Designing a minibinder against a Caldisphaera DUF424 protein

The target is a DUF424 domain-containing protein from Caldisphaera, or possibly one domain of it.

Target sequence: MSYYINIINLETGEIMISMADKEIIGKKFEQRDGIVIDVDQNFYGSKLVDDEEALIYLKSADILILTGSKIVDMAIKEGIVNPDSVLEINGVKHVQVYKFAF

Its site spans strands bearing Leu10, Met16, Ile35, Val36, Leu87 and Tyr98, a helix bearing Phe43, and loops bearing Thr12, Phe100 and Phe102. The binder is a helical protein of 81 residues.

Starting binder: MKIKEVLEKLEEVKEALEEAGAKNYAEIAEKAYELVKKSKKGRKFAKEILEIRLNFLEKNLRGKLFEKVKKILEEVLKILD

Folding the sequences together gives this model.
Amino acid sequence: MSYYINIINLETGEIMISMADKEIIGKKFEQRDGIVIDVDQNFYGSKLVDDEEALIYLKSADILILTGSKIVDMAIKEGIVNPDSVLEINGVKHVQVYKFAF
Amino acid sequence: MKIKEVLEKLEEVKEALEEAGAKNYAEIAEKAYELVKKSKKGRKFAKEILEIRLNFLEKNLRGKLFEKVKKILEEVLKILD
């Protein structure tokens, strides 16, 4: 399976990674209250990675922004994402993970 | 005193998003709040996150909800600058 990926290195040293399932890139999923899952290619990137590479990135990022049932379900299976934190619109999942302590 | 103003504004964004049913997106404001409160380095980190996430929210929120959130977050970014 393939996923779009964008890697952003923050000046403060953290790595923010966004990933989206290939099949949903460029699509929008809206619910009634003005809340959208917009799978914007500029945000999720133009580079494709496979399941093995995606898993490495899921484990290495400080901040994850994930859209699509395939990438979100992978992150849940690996214990990186709490299912209770997932936004779902029309069967499309979105979640964010902040891996730093406060 | 300006940091207290930032914290109040971030709580306002969180509450607005939660009331609209966007609890997932409210986490952006929650994490920024915690970072700003923690340290000077945390404030810089929060600023970078908020700049990126404001562009995200522009595409993922609609109408009056987005306009309210945008106004508040732009004020926060101006203070953190």

All structures and outcomes here are computed rather than measured, so real binding may differ. Each variant mutates the working design, meaning the best binder so far, and is compared with it.

1. What do L35E, N60D and L65Y do together? Binder Leu35 rests on target Phe100 and Phe102, Asn60 hydrogen-bonds to the backbone of target Val36 and Asp38, and Leu65 grazes target Asp33. Result: The variant is predicted to bind much more weakly and is dropped. The binder loses its Phe100 contact at 35 and its Asp38 bond at 60. Carboxylates probably suit neither an aromatic patch nor an acidic neighbour, though no mutation is isolated.

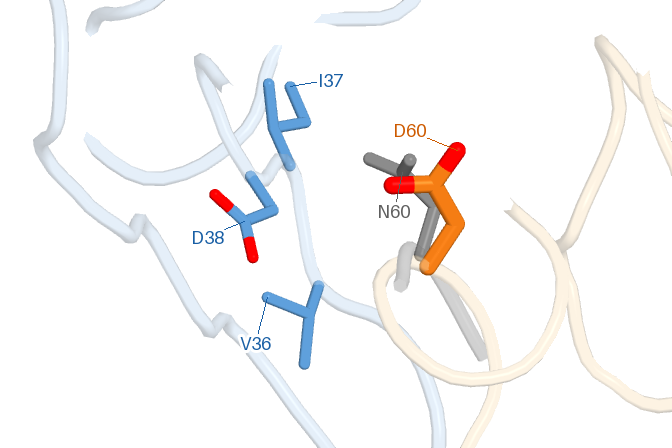
N60D near target Val36, Ile37 and Asp38, with the old side chain gray, the new one orange and target residues blue. Only one of the repeated predictions is pictured each time, with dashes for its possible hydrogen bonds; the text follows the consensus of the predictions, so the two can differ.

2. How do N24A, K41R and F45L fare? Binder Asn24 hydrogen-bonds to target Ser85 and Gln96, Lys41 brushes target Thr12, and Phe45 lies against target Leu10, Thr12, Glu14, Ile63 and Phe100. Result: Predicted affinity is higher, and this becomes the working design. Ala24 and Leu45 touch less, but Arg41 bonds to the target's Thr12 backbone and forms a salt bridge with Glu14, which may contribute.

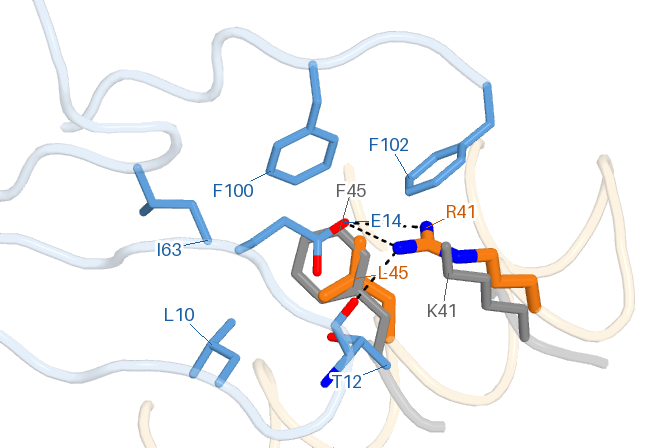
F45L and K41R near target Leu10, Thr12, Glu14 and Phe100.

3. What happens when K31D reverses a charge in helix 2, where binder Lys31 lies on target Tyr98? Result: The modelled interaction gets much stronger, and the mutation is kept. Asp31 still touches Tyr98, while binder Ile28, Ile49 and Arg62 gain contacts with target Gln96, Met16 and Glu30, respectively. The binder may settle better overall, as the local contact explains little.

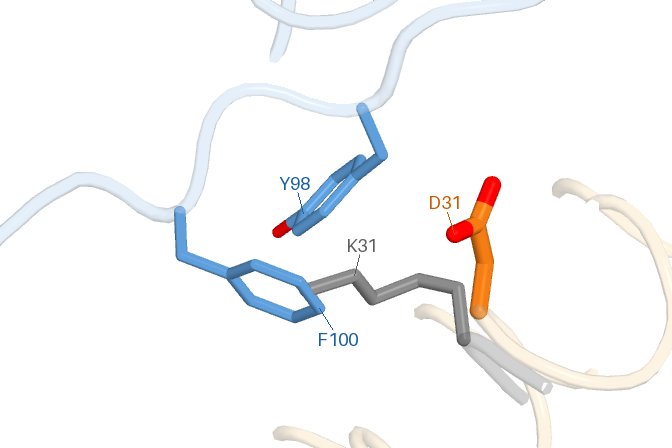
K31D near target Tyr98 and Phe100.

4. What about G21L, I28F and I52E? Binder Gly21, in a loop, skims target Arg32, Ile35 and Leu87, while Ile28 meets target Gln96 and Ile52 meets target Ile8 and Met16. Result: Predicted affinity is far lower, and the variant is discarded. No reliable binding arrangement emerges, so neither added bulk nor a charge facing hydrophobic residues can be singled out.

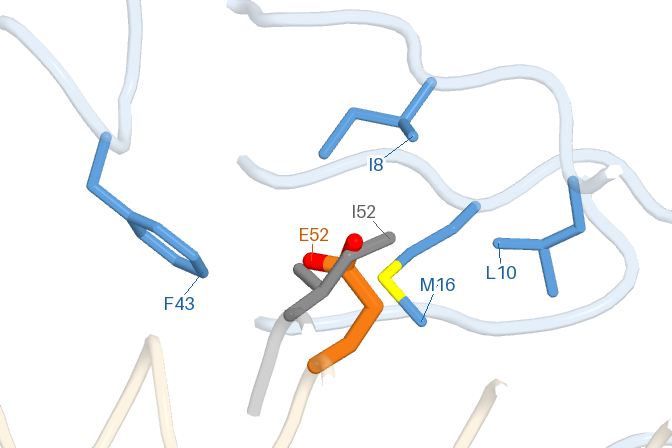
I52E near target Ile8, Leu10, Met16 and Phe43.

5. What follows from A22G, which removes the methyl group that binder Ala22 sets against target Ile35? Result: The modelled interaction gets much weaker, so Ala22 stays. Gly22 makes no lasting contact, the binder shifts, and its Tyr25 loses target Val36 and His94. The methyl probably helps seat this loop, and glycine may also loosen it.

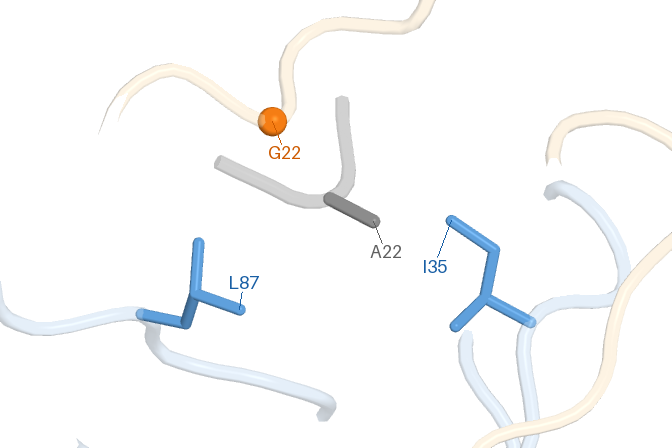
A22G near target Ile35 and Leu87.

6. How does the binder respond to A20K, L45I and L61Y? Its Ala20 grazes target Arg32 and Ile35, Leu45 touches target Thr12 and Glu14, and Leu61 grazes target Gly34. Result: It is predicted to bind far more weakly, and none is kept. Ile45 retains both partners and Tyr61 settles on target Gly34 and Ile35, but binder Ile52 and Lys59 lose contacts. The larger side chains may displace the binder.

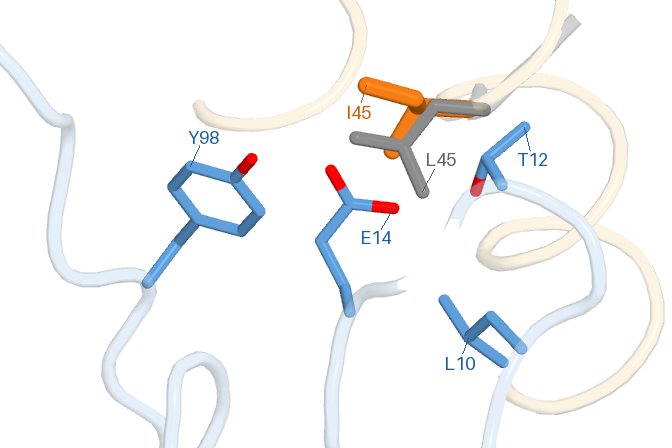
L45I near target Leu10, Thr12, Glu14 and Tyr98.

7. Where do K23L, R41N and I49L lead? Binder Lys23 engages target Asp84 and Ser85, Arg41 holds target Thr12 and Glu14, and Ile49 touches target Met16. Result: Predicted affinity is about the same, and the working design stands. Positions 23 and 41 lose their polar bonds, while Leu49 adds target Leu10, Ile63 and Tyr98. Either this hydrophobic packing compensates or those bonds matter little.

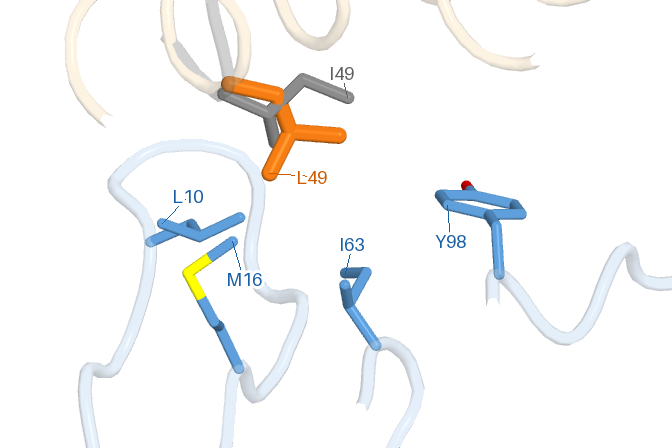
I49L near target Leu10, Met16, Ile63 and Tyr98.

8. What comes of Y25N, E34L and F56L? Binder Tyr25 bonds to the target's Val36 backbone and lies on Leu87 and His94. Binder Glu34 has no steady partner, and Phe56 contacts target Phe43 and His94. Result: The modelled interaction gets far weaker, and the variant is set aside. Leu34 reaches target Phe102, but Asn25 makes only glancing contacts and Leu56 loses His94. Removing both rings around that histidine is a likely cause.

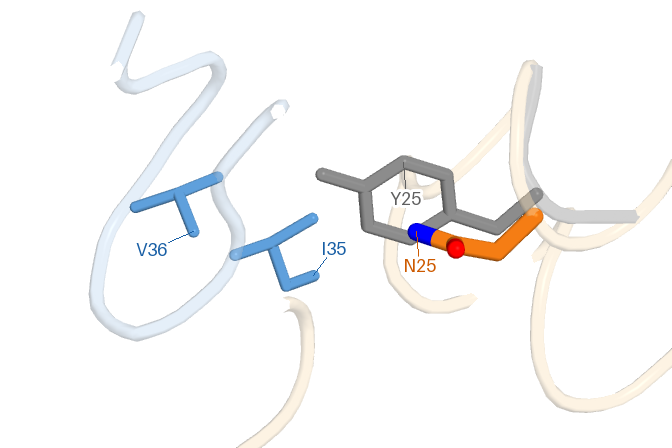
Y25N near target Ile35 and Val36, with the old binder overlaid on the new pose.

9. What does G21L do alone, at the binder glycine that skims target Arg32, Ile35 and Leu87? Result: Predicted affinity is much lower, so Gly21 remains. Again no convincing complex forms, so this mutation could by itself account for variant 4. The loop may lack room, or need a backbone shape that glycine adopts easily.

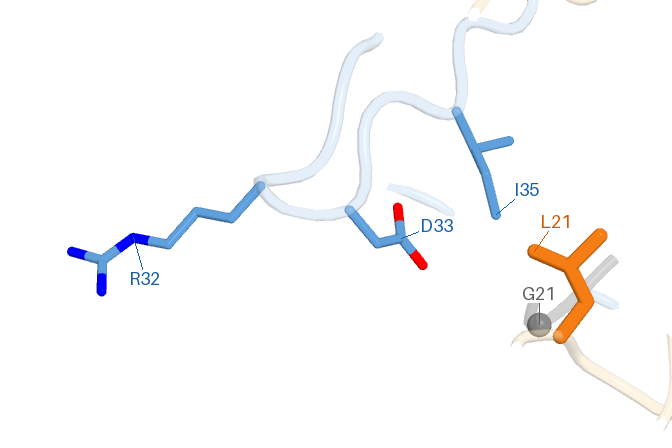
G21L near target Arg32, Asp33 and Ile35.

10. What is the effect of K2N, E34K and D81S, at three binder positions without steady target contacts? Result: The variant is predicted to bind more tightly and becomes the working design. Lys34 reaches target Phe100, and binder Ile49 gains target Tyr98, while Asn2 and Ser81 stay clear. Lysine's long chain can lie along a ring, but its share of the gain is unknown.

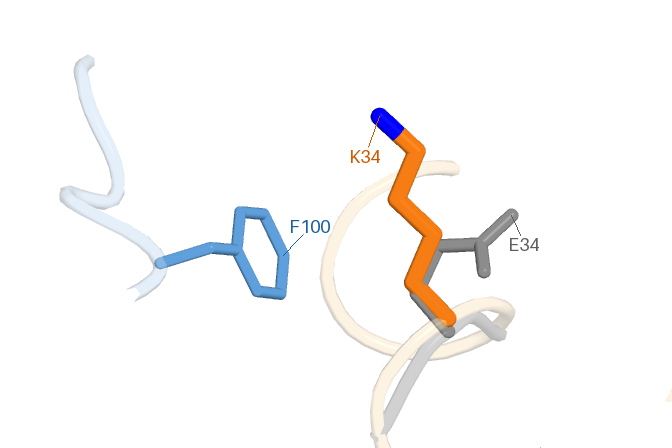
E34K near target Phe100.

11. How do A20L, R41K and L61I compare? Binder Ala20 brushes target Gln31, Asp33 and Ile35, Arg41 bonds to target Thr12 and Glu14, and Leu61 brushes target Gly34. Result: The modelled interaction gets much weaker, and all three are dropped. Leu20 and Lys41 find no steady partner, and Ile61 makes only light contacts. Variant 7 tolerates losing Arg41, so the other mutations may share responsibility.

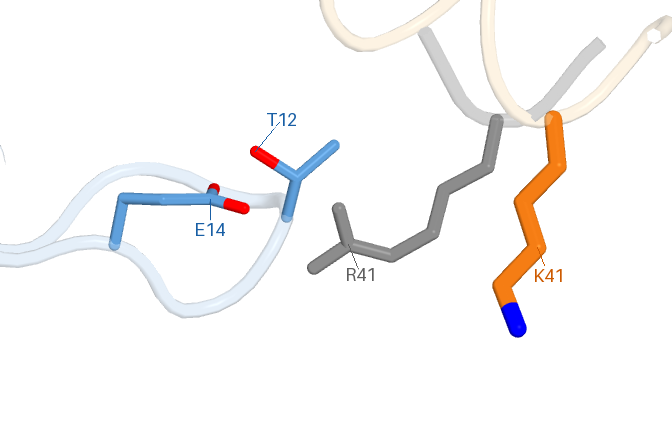
R41K near target Thr12 and Glu14.

12. Does N55K matter, where binder Asn55 in helix 3 has no lasting target contact? Result: Predicted affinity is essentially unchanged, and Asn55 stays. Lys55 finds no partner either, which probably explains the indifference.

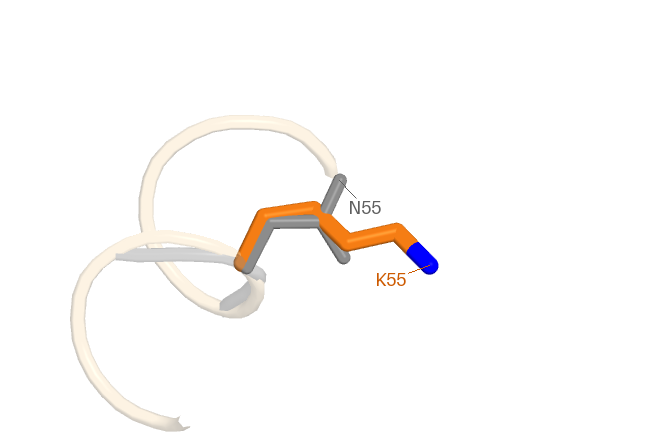
N55K, with no target residue close enough to draw.

13. What does A20V change, given binder Ala20's light contact with target Gln31, Asp33 and Ile35? Result: The modelled interaction holds about level, and the mutation is not adopted. Val20 sits more fully against Asp33 and Ile35, but extra packing at this edge apparently adds little.

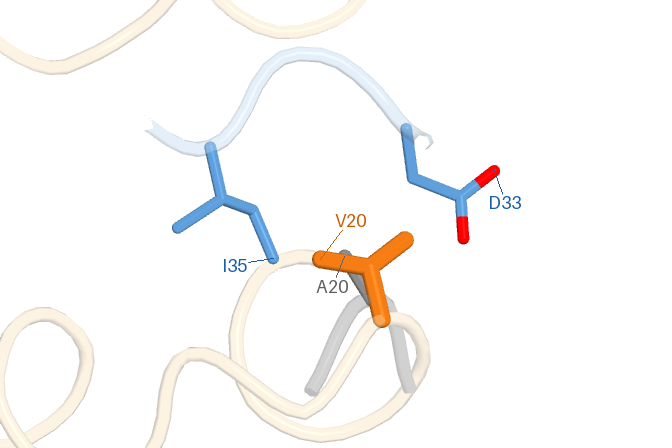
A20V near target Asp33 and Ile35.

14. What about V6I, E27M and D31A? Binder Val6 has no target partner, Glu27 grazes target Ser85 and Gln96, and Asp31 touches target Tyr98 and Phe100. Result: Predicted affinity is similar, so the working design stands. Met27 and Ala31 both meet Tyr98, while some contacts form and others break elsewhere. The carboxylate at 31 seems dispensable in this combination.

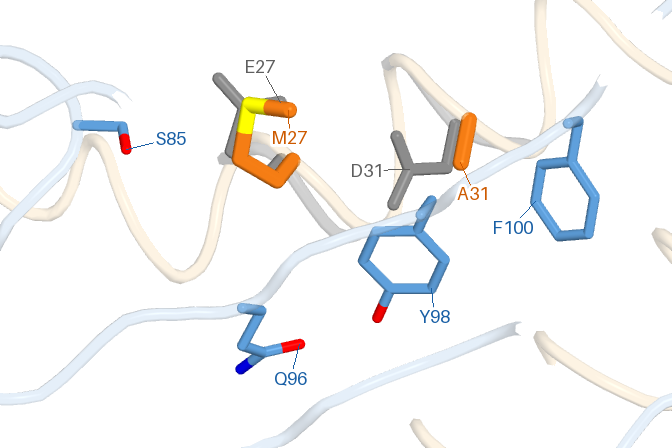
D31A and E27M near target Ser85, Gln96, Tyr98 and Phe100.

15. How do K4E, S39N and R53S play out? Binder Lys4 and Ser39 lack steady contacts, while Arg53 hydrogen-bonds to target Gln96. Result: The modelled interaction gets stronger, giving a new working design. Ser53 only brushes target Tyr98, but binder Glu27 gains Tyr98, Lys34 moves to target Phe102, and Lys38 bonds to the target's Ala101 backbone. A smaller residue at 53 may let helix 2 resettle, though it is not tested alone.

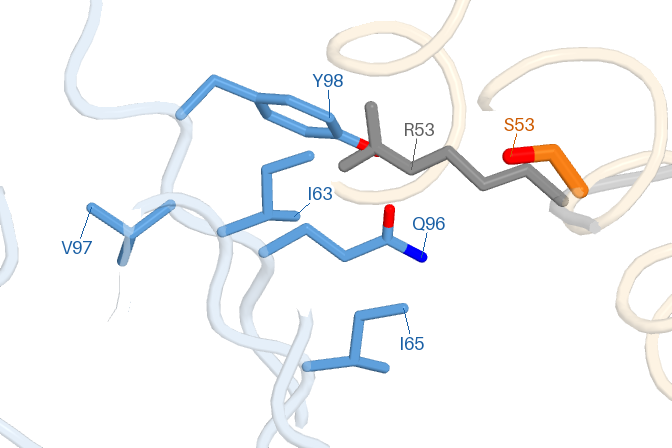
R53S near target Ile63, Ile65, Gln96 and Tyr98.

16. What do A24N, L35A and L65K bring? Binder Ala24 touches target Leu87, Leu35 covers target Phe100 and Phe102, and Leu65 skims target Asp33, Gly34 and Ile35. Result: The variant is predicted to bind much more weakly and is discarded. Asn24 regains bonds to target Ser85 and Gln96, and Lys65 meets Asp33, but Ala35 loses Phe100. As in variant 1, lost hydrophobic cover is plausible, although both variants also replace Leu65.

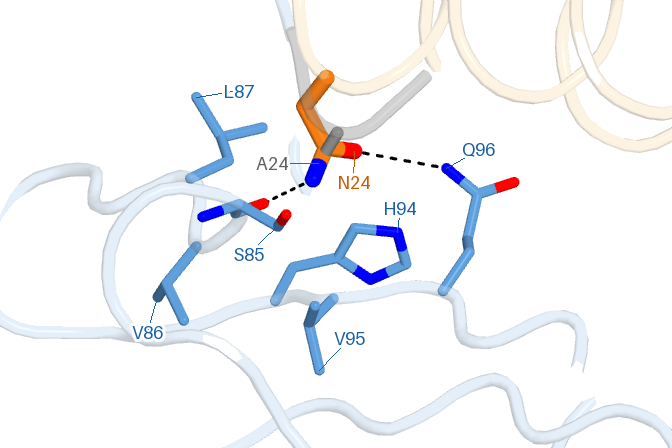
A24N near target Ser85, Leu87, His94 and Gln96.

17. What happens with I28V, D31K and K34E? These binder positions contact target Gln96, Tyr98 and Phe102, respectively. Result: Predicted affinity hardly moves, and nothing is carried forward. Val28 and Lys31 touch Tyr98, Glu34 loses contact, and binder Lys38 takes up Phe102. Two earlier mutations are reversed without evident cost, suggesting that their value depends on their neighbours.

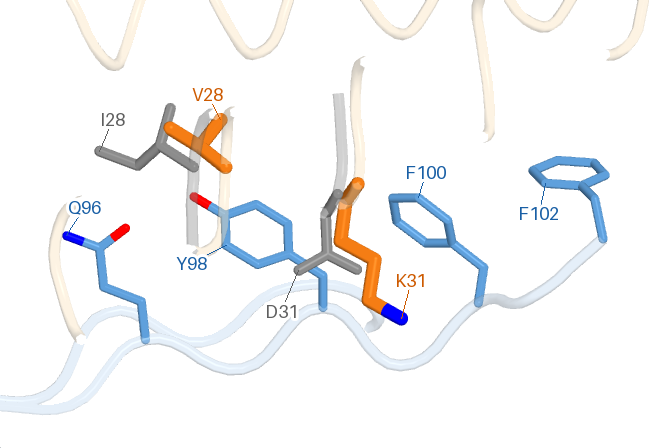
D31K and I28V near target Gln96, Tyr98, Phe100 and Phe102.

18. How do Y25G, K34V and K59N fare? Binder Tyr25 engages target Val36, Leu87 and His94, Lys34 touches target Phe102, and Lys59 lies against target Asp38 and Asp40. Result: The modelled interaction gets far weaker, and the variant is dropped. Val34 keeps Phe102, but Asn59 only grazes Asp38, Gly25 has no steady partner, and binder Ala22 and Ala24 lose their contacts. The missing ring probably unseats this region.

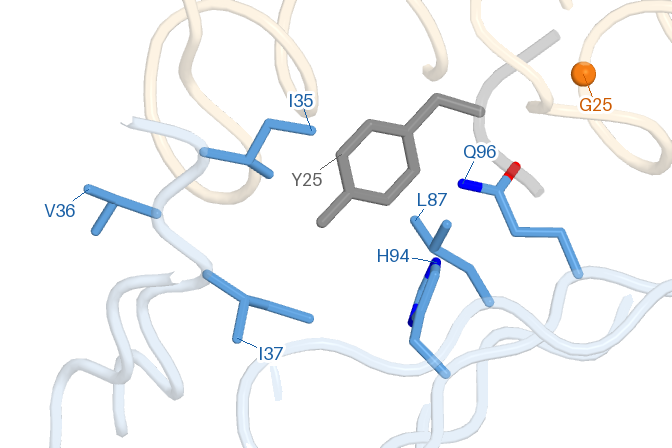
Y25G near target Ile35, Val36, Leu87 and His94.

The best design is variant 15, predicted to bind far more tightly than the start. It carries K2N, K4E, N24A, K31D, E34K, S39N, K41R, F45L, R53S and D81S.

Final binder: MNIEEVLEKLEEVKEALEEAGAKAYAEIAEDAYKLVKKNKRGRKLAKEILEISLNFLEKNLRGKLFEKVKKILEEVLKILS

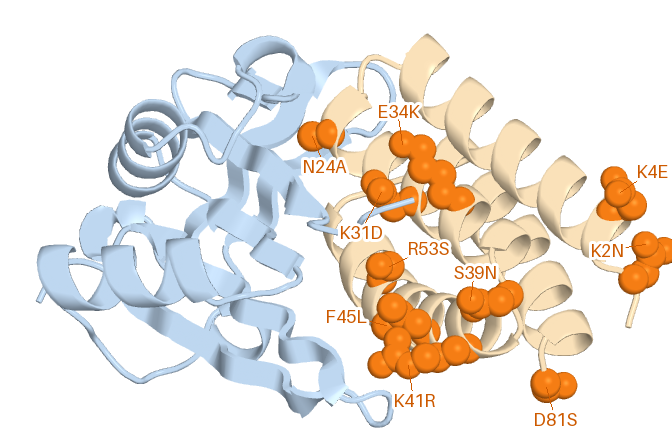
The final complex, with the target pale blue, the binder pale orange and side chains that differ from the start as orange spheres.

The predictions favor a compact binder loop beside target Ile35, with Gly21 and Ala22 each supported by a single mutation. Grouped mutations suggest keeping aromatic binder Tyr25 and Phe56 around target His94, and Leu35 over target Phe100 and Phe102. Aliphatic binder residues at 45, 49 and 52 cover the surface around target Met16, Ile63 and Phe100, while binder Asn60 and Arg62 bond to the backbone of target Gly34, Val36 and Asp38.

Binder Asp31 by target Tyr98 brings the largest predicted gain, though alanine and lysine are tolerated in other combinations. Binder Arg41 by target Glu14 and a small Ser53 also accompany gains, without individual proof. The predictions argue against leucine at 21, glycine at 22 and, less directly, shrinking 25 or 35 or placing acids at 35 or 60. Extra contacts alone do not reliably raise predicted affinity.